The target is a YrhB domain-containing protein from Alphaproteobacteria.

Target sequence: MLTQDDAVALAKQHVFRLDPDFVVYAEPIVSGDFGWVFGYESNEFLRTENSGDMLAGNAPLLVERQTGAIHTLGTASPVEFYVENYLRTGDPHSSDCD

Starting antibody Fv, numbered sequentially along each chain: VH: QVQLQQSGAEVKKPGESLKISCKGSGYTFTNFLIGWVRQMPGKGLEWMGIIDPKYSDIRYSPSFQGQVTISADKSISTAYMQWSSLKASDTAMYYCARVAFYVTRKGYYYGTYAFDIWGQGTMVTVSS VL: DIQMTQSPSTLSASVGDRVTITCRASQSIYDALAWYQQKPGKAPKLLIYQASTLQSGVPSRFSGSESGTEFTLTISSLQPDDFATYYCQQSYLGTITFGQGTKLEIK

The two are predicted to dock like this:
Amino acid sequence: MLTQDDAVALAKQHVFRLDPDFVVYAEPIVSGDFGWVFGYESNEFLRTENSGDMLAGNAPLLVERQTGAIHTLGTASPVEFYVENYLRTGDPHSSDCD
Amino acid sequence: QVQLQQSGAEVKKPGESLKISCKGSGYTFTNFLIGWVRQMPGKGLEWMGIIDPKYSDIRYSPSFQGQVTISADKSISTAYMQWSSLKASDTAMYYCARVAFYVTRKGYYYGTYAFDIWGQGTMVTVSS
Amino acid sequence: DIQMTQSPSTLSASVGDRVTITCRASQSIYDALAWYQQKPGKAPKLLIYQASTLQSGVPSRFSGSESGTEFTLTISSLQPDDFATYYCQQSYLGTITFGQGTKLEIK
Repeated sequence: MLTQDDAVALAKQHVFRLDPDFVVYAEPIVSGDFGWVFGYESNEFLRTENSGDMLAGNAPLLVERQTGAIHTLGTASPVEFYVENYLRTGDPHSSDCD
Repeated sequence: QVQLQQSGAEVKKPGESLKISCKGSGYTFTNFLIGWVRQMPGKGLEWMGIIDPKYSDIRYSPSFQGQVTISADKSISTAYMQWSSLKASDTAMYYCARVAFYVTRKGYYYGTYAFDIWGQGTMVTVSS
Repeated sequence: DIQMTQSPSTLSASVGDRVTITCRASQSIYDALAWYQQKPGKAPKLLIYQASTLQSGVPSRFSGSESGTEFTLTISSLQPDDFATYYCQQSYLGTITFGQGTKLEIK
């Protein structure tokens, strides 16, 4: 079973592969039995606070507690919408109704 | 540089269909949401809906659910809004805007949306 | 159903004045608030996001603050270019609502 520190480390590896400048906010947006949801940002923005360097539209990452698998969520709806879709169907972007 | 170019003004009659477009350039289209905002003559701004072009995730304002259709074609960096049957009360300025998502630093709620780049607007006039 | 109430509806002020425009949310929205400026015949322009963060290229005389459910846009020294209608916009829990606007007129 993963700890939160394990999940942060996995998320960091994931975003680093997307871009070496990306960093993960260590405090999760939401967590539960399923795991954790993390946001991330460019290191350049965090250092400069220039809005031009800010990542905009970067989707949060769900890290599974049991496996460490990572799912990219979306930004068009609240995080709980994507988490509920994930829990129900295994796909955060499912169009299935509740 | 970063631009949203909207299709031109439209003069229509009640009952006609209409599809207006919003083309993004100067940025990676699938990295941002596109939002639509109505402004009736002399009135304020009303959010109509947003689309995530990457996943085709669409969310409508409750006031506009079922009234319009929002779509996107990411292969040409273009978002659309369409009406199947226009009404005189649809007379308004329609803006598309790039919607930036900012992850909150507080850690217990999702983040914020801001409309950081706006199209020039499409004036739609519906009259009999 | 988050309602955003702006006040005042119209504000008259002189060049050099400190101007304050208020937006009140019907419930807690934390910092999920942005401010826009719109001049006649033009698209809105983003001024401030996340309640207090100034958008790139916006003059530093603009600032935003929050206290509870009350959000304030301040112009520290009004300039002629600041004639416009100002809107707040909330985005808490995926909903998006604009305030009804505040028209800033020069005396």

All structures and binding outcomes here are computer predictions, not measurements.

What does heavy Asp57Arg do to the starting design?

It makes a far poorer predicted binder. Heavy Asp57 hydrogen-bonds to target Tyr82 and His93, and a longer, positive arginine probably cannot keep those bonds. The variant cannot be docked reliably, so the start remains the parent, the best design so far.

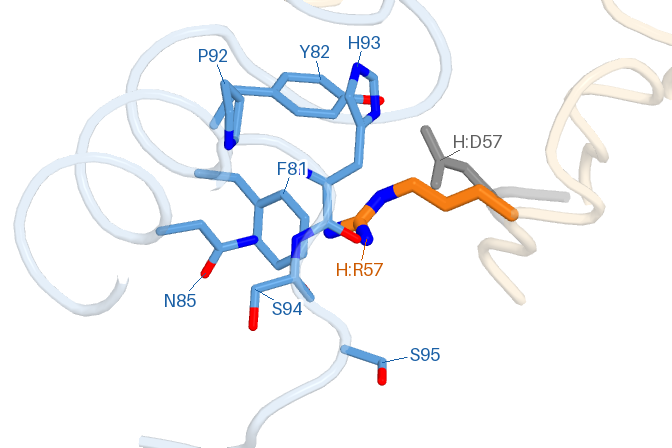
Heavy Asp57Arg overlaid on the parent's pose near target Tyr82 and His93, with the old side chain gray, the new orange and the target blue. Only one of the repeated predictions is pictured each time, with dashes for its possible hydrogen bonds; the description keeps to bonds found in a majority of the models.

How does heavy Arg59Tyr/Gly107Val fare?

The modelled interaction gets much weaker, with no dependable pose. Heavy Arg59 bonds to the backbone of target Ala76 and rests against Ser77, while heavy Gly107 has no stable contact. Losing the arginine is the likelier cause, though valine could also distort CDR-H3.

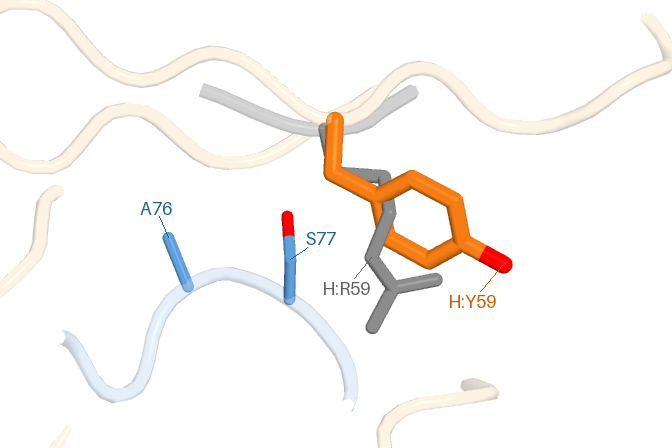
Heavy Arg59Tyr beside target Ala76 and Ser77.

What about heavy Asp52Asn/Tyr113Phe?

The predicted effect is strongly negative, and the binding geometry becomes uncertain. Heavy Asp52 only grazes target residues 74 to 76, whereas heavy Tyr113 lies against Thr75 and bonds to its backbone. Phenylalanine lacks the hydroxyl for that bond, but either substitution could be responsible.

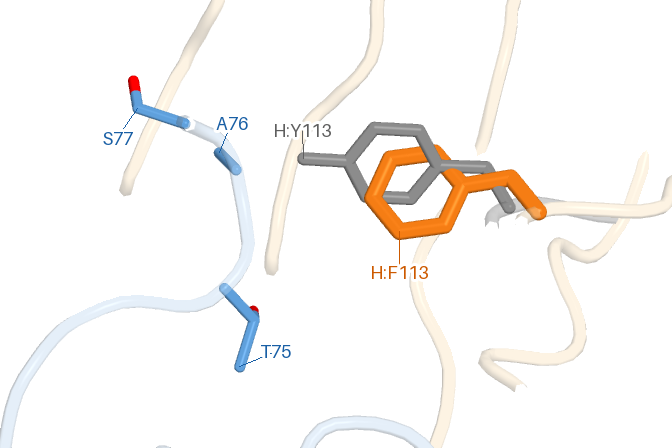
Heavy Tyr113Phe near target Thr75, Ala76 and Ser77.

And heavy Asp52Trp alone?

This design is expected to be a much weaker binder and has no trustworthy pose. The aspartate makes little contact, but it sits close to target Gly74, Thr75 and Ala76, where a bulky indole may not fit.

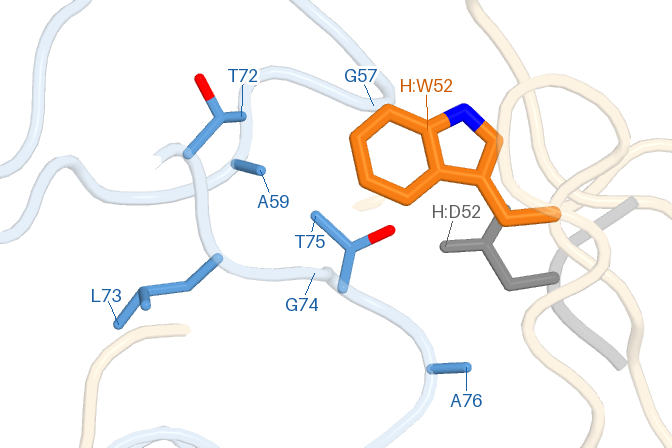
Heavy Asp52Trp facing target Gly74, Thr75 and Ala76.

What follows from heavy Tyr55Gly/light Tyr49His?

The modelled interaction gets weaker, and the pose shifts. Glycine gives up heavy Tyr55's contact with target His93. Light Tyr49 covers target Ser51 and Met54, but histidine only brushes Ser51. Shrinking both aromatics plausibly costs packing at two separate patches.

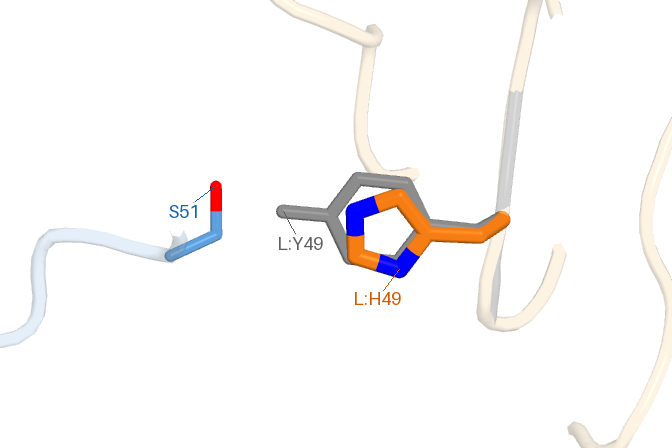
Light Tyr49His near target Ser51, with the parent overlaid on the new pose.

How does heavy Ile50Phe/Tyr113Ala compare with the parent?

It is a far poorer predicted binder and cannot be placed with confidence. Alanine removes both the ring and the hydroxyl that engage target Thr75. Phenylalanine may also crowd target Ala76, which heavy Ile50 touches, and the two effects cannot be separated.

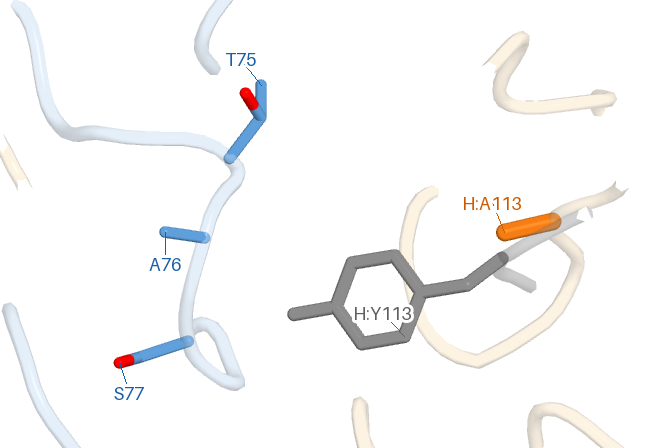
Heavy Tyr113Ala beside target Thr75, Ala76 and Ser77.

What happens with heavy Phe101Gly?

Predicted binding gets much weaker, leaving no reliable pose. Heavy Phe101 leans on target Thr75 and forms a main-chain hydrogen bond with Gly57. Glycine could in principle keep that bond, which suggests the ring matters, for packing or for holding CDR-H3 in shape.

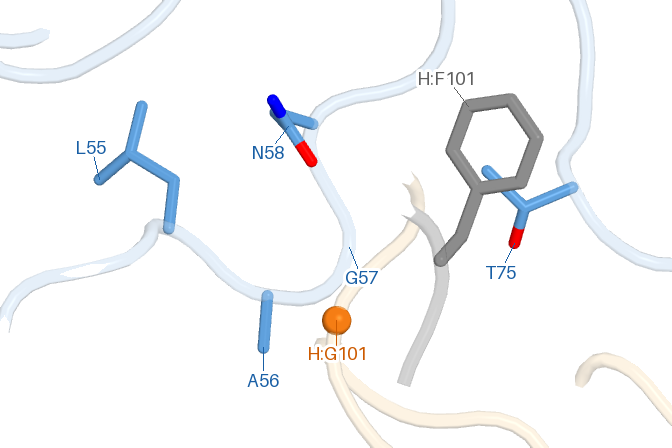
Heavy Phe101Gly near target Gly57 and Thr75.

What does light Gln50Phe do?

It gives a better predicted binder and becomes the parent. The glutamine in CDR-L2 scarcely reaches target Met54, while phenylalanine packs against it. An aromatic face probably suits methionine's nonpolar side chain better than a polar amide does.

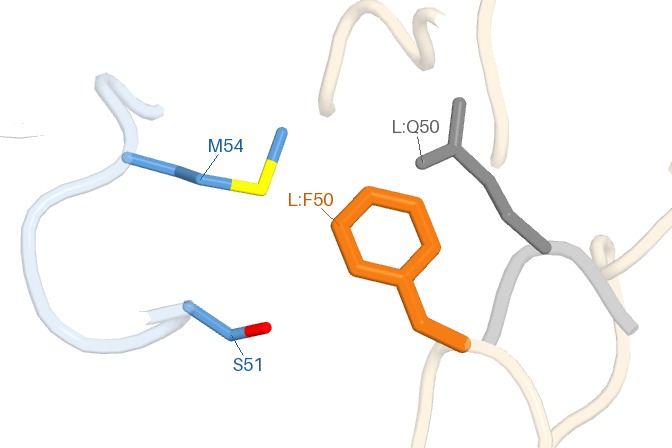
Light Gln50Phe beside target Ser51 and Met54.

What comes of heavy Asn31Ser/Thr104Ser?

The predicted effect is roughly neutral, and the parent stays. Heavy Asn31's faint touch on target Gly57 disappears, and neither threonine nor serine at heavy 104 holds a contact, so there seems little to lose or gain.

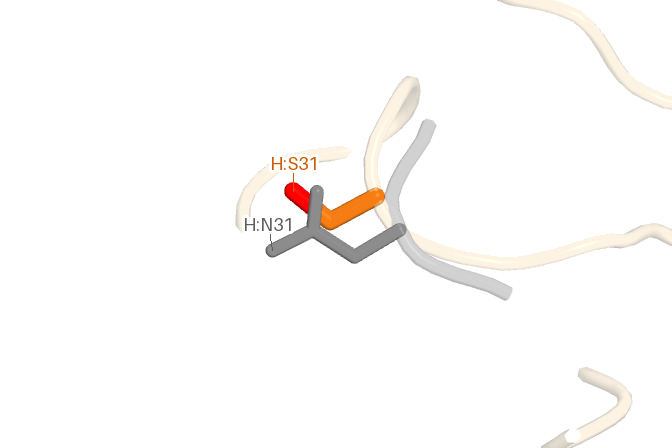
Heavy Asn31Ser, with no target residue near enough to draw.

How does heavy Leu33Asn turn out?

It is expected to be a weaker binder. Leucine's packing on target Thr75 and Ala76 gives way to a hydrogen bond with Thr75. Elsewhere, heavy Asp57 gains packing on target His93, and heavy Tyr110 loses target Val79. The new bond apparently does not repay the lost nonpolar contact.

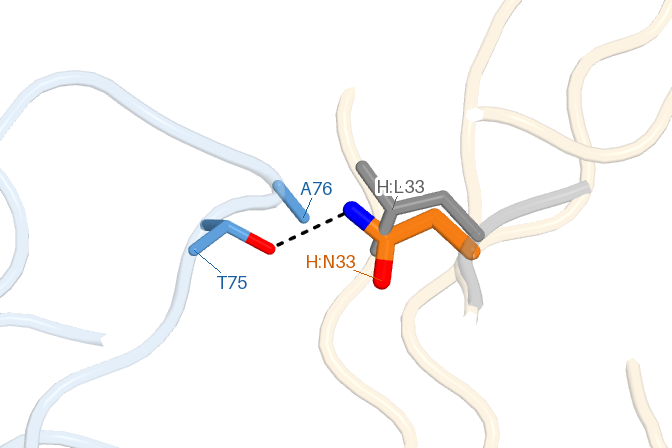
Heavy Leu33Asn next to target Thr75 and Ala76.

What is the effect of heavy Tyr55Lys/Tyr110His?

The predicted effect is strongly negative, with no credible pose. In the parent, heavy Tyr55 meets target His93, while heavy Tyr110 contacts target Ile29, Val79 and Glu80 and hydrogen-bonds to that glutamate. Charged lysine and smaller histidine may each be poor stand-ins for a broad ring.

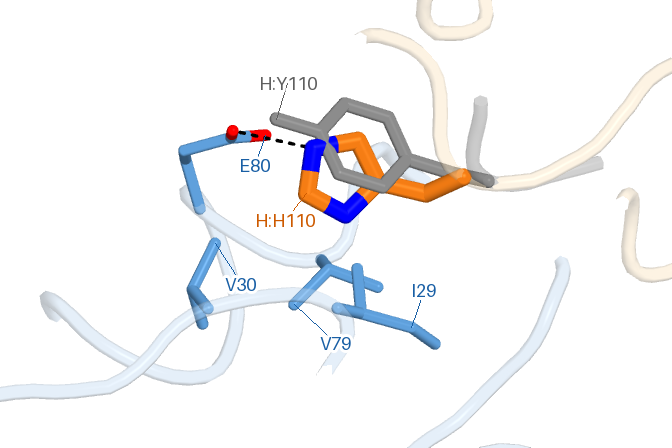
Heavy Tyr110His among target Ile29, Val79 and Glu80.

Where does heavy Leu33Ala/Tyr102Arg lead?

It leads to a poorer predicted binder. Alanine still touches target Ala76 but swaps packing on Thr75 for a bond from its own backbone. Arginine keeps the tyrosine's contacts with target Met54 and Ala56 but loses Leu55. Heavy Tyr113 also leaves target Thr75 for Ala76, and new contacts from heavy Phe32 and Asp52 seem not to compensate.

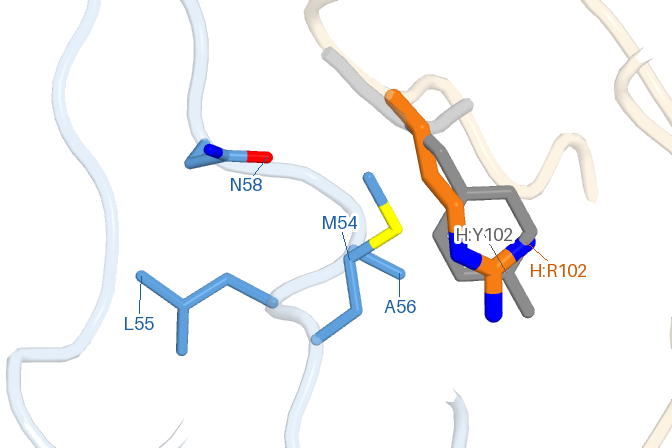
Heavy Tyr102Arg along target Met54, Leu55 and Ala56.

What about heavy Val103Leu/Tyr110Trp?

The modelled interaction gets stronger, making this the new parent. Valine only skims target Glu41, Met54 and Asn58, whereas the longer leucine settles against Tyr25 and Gly39. Tryptophan keeps target Val79 and adds Pro78 while giving up Glu80 and Ile29, and heavy Tyr109 takes over the Ile29 contact. Better nonpolar packing may explain the gain, though neither substitution is tested alone.

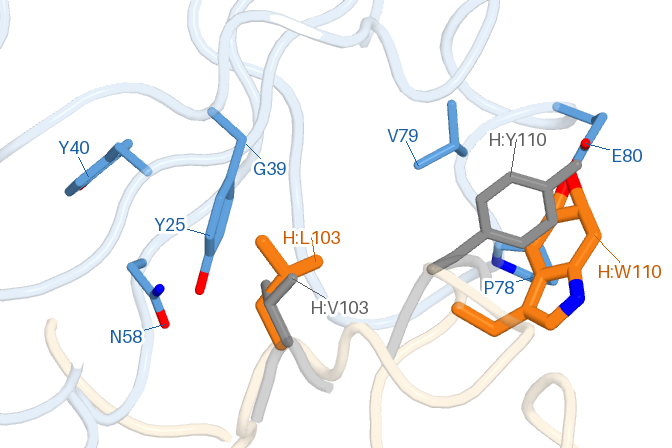
Heavy Val103Leu/Tyr110Trp with target Tyr25, Gly39, Pro78 and Val79.

How does heavy Asp57Ser/Arg59Lys perform?

It is expected to be a far weaker binder. Serine loses the aspartate's bonds and packing with target Tyr82 and His93. Lysine keeps the positive charge but loses the bond to the backbone of target Ala76, merely grazing that loop. Reach and hydrogen-bond geometry appear to matter at one or both positions.

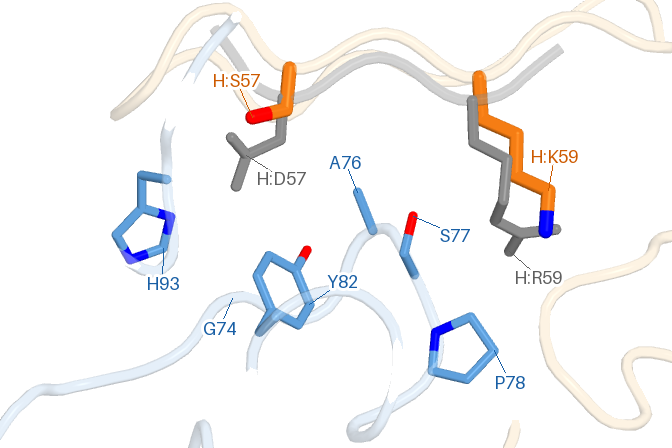
Heavy Asp57Ser/Arg59Lys near target Ala76, Ser77, Tyr82 and His93.

What does heavy Leu33Asn do in the current parent?

The predicted effect is again negative. Asparagine now bonds to both the backbone and side chain of target Thr75 and still touches Ala76. The contacts alone do not explain the loss, though burying a polar amide may cost more than its bonds return.

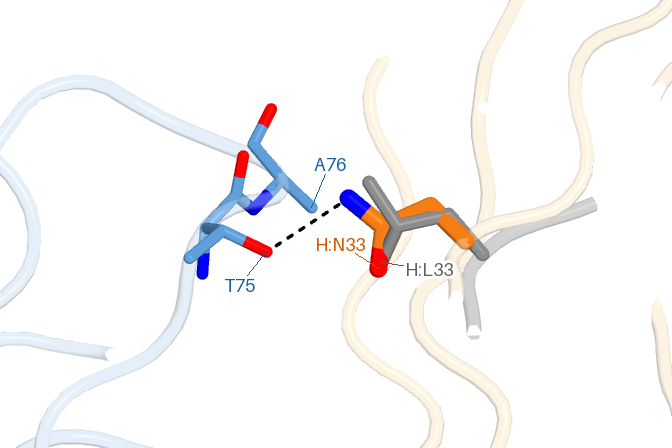
Heavy Leu33Asn against target Thr75 and Ala76.

And heavy Asp57Leu/Phe101Tyr?

This is a poorer predicted binder. Leucine lies against target Ala76, Phe81 and Tyr82 but cannot make the aspartate's bonds to Tyr82 and His93, and heavy Leu33 loses target Thr75. Tyrosine preserves the contacts of heavy Phe101, so position 57 is the likelier cause.

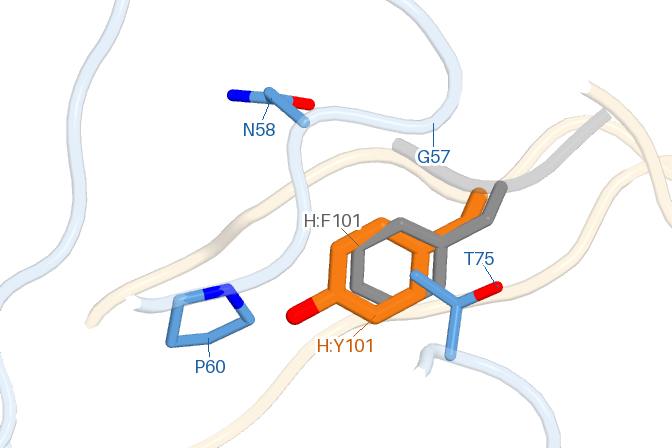
Heavy Phe101Tyr near target Gly57, Asn58, Pro60 and Thr75.

What happens with heavy Phe101Trp/Tyr109Phe?

The predicted effect is positive, and both substitutions are kept. Tryptophan retains the main-chain bond to target Gly57 and the packing on Gly57 and Thr75, and its larger ring also reaches Asn58 and Pro60. Heavy Phe109 adds target Tyr25 and Glu27 to the Ile29 contact. Both broaden the packing, so either may contribute.

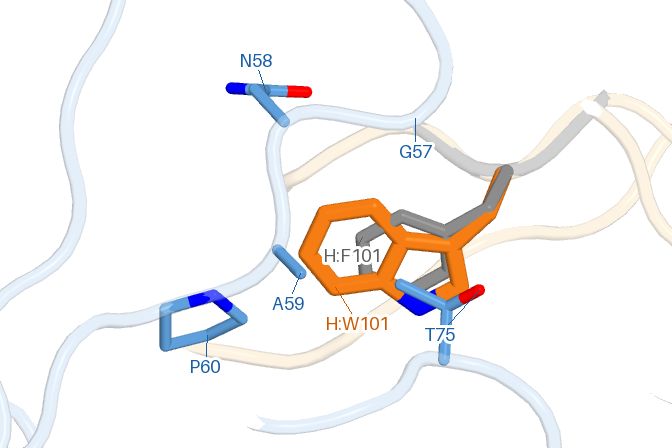
Heavy Phe101Trp beside target Gly57, Asn58, Pro60 and Thr75.

Which design is best overall?

The one carrying heavy Phe101Trp/Val103Leu/Tyr109Phe/Tyr110Trp and light Gln50Phe. It is a far better predicted binder than the start, with a confidently modelled interface.

Its sequence is: VH: QVQLQQSGAEVKKPGESLKISCKGSGYTFTNFLIGWVRQMPGKGLEWMGIIDPKYSDIRYSPSFQGQVTISADKSISTAYMQWSSLKASDTAMYYCARVAWYLTRKGYFWGTYAFDIWGQGTMVTVSS VL: DIQMTQSPSTLSASVGDRVTITCRASQSIYDALAWYQQKPGKAPKLLIYFASTLQSGVPSRFSGSESGTEFTLTISSLQPDDFATYYCQQSYLGTITFGQGTKLEIK

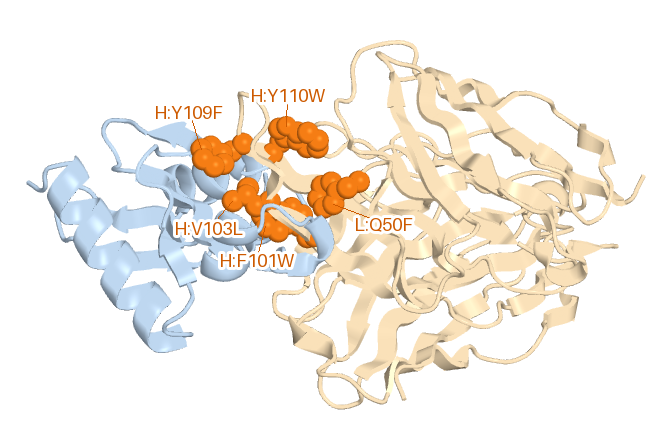
The final complex, with the target pale blue, the binder pale orange and the substituted side chains as orange spheres.

What does this target want from a binder?

The predictions favor keeping the hydrogen bonds from heavy Asp57 to target Tyr82 and His93, and from heavy Arg59 and Tyr113 to the target backbone at Ala76 and Thr75. Around these, they favor nonpolar heavy Leu33 and Ile50 against that same loop, and tyrosines at heavy 55 and 102 against target His93 and Met54.

The predicted gains come with broader hydrophobic packing: light Phe50 on target Met54, heavy Trp101 across target Gly57, Pro60 and Thr75, and heavy Leu103 and Phe109 around target Tyr25. Heavy Trp110 is less certain, since it arrives in a pair and is not among the final design's clear contacts.

The predictions argue against glycine at heavy 101, great bulk at heavy 52, trading heavy Leu33 for a polar residue, and replacing the hydrogen-bonding side chains, even with close chemical relatives.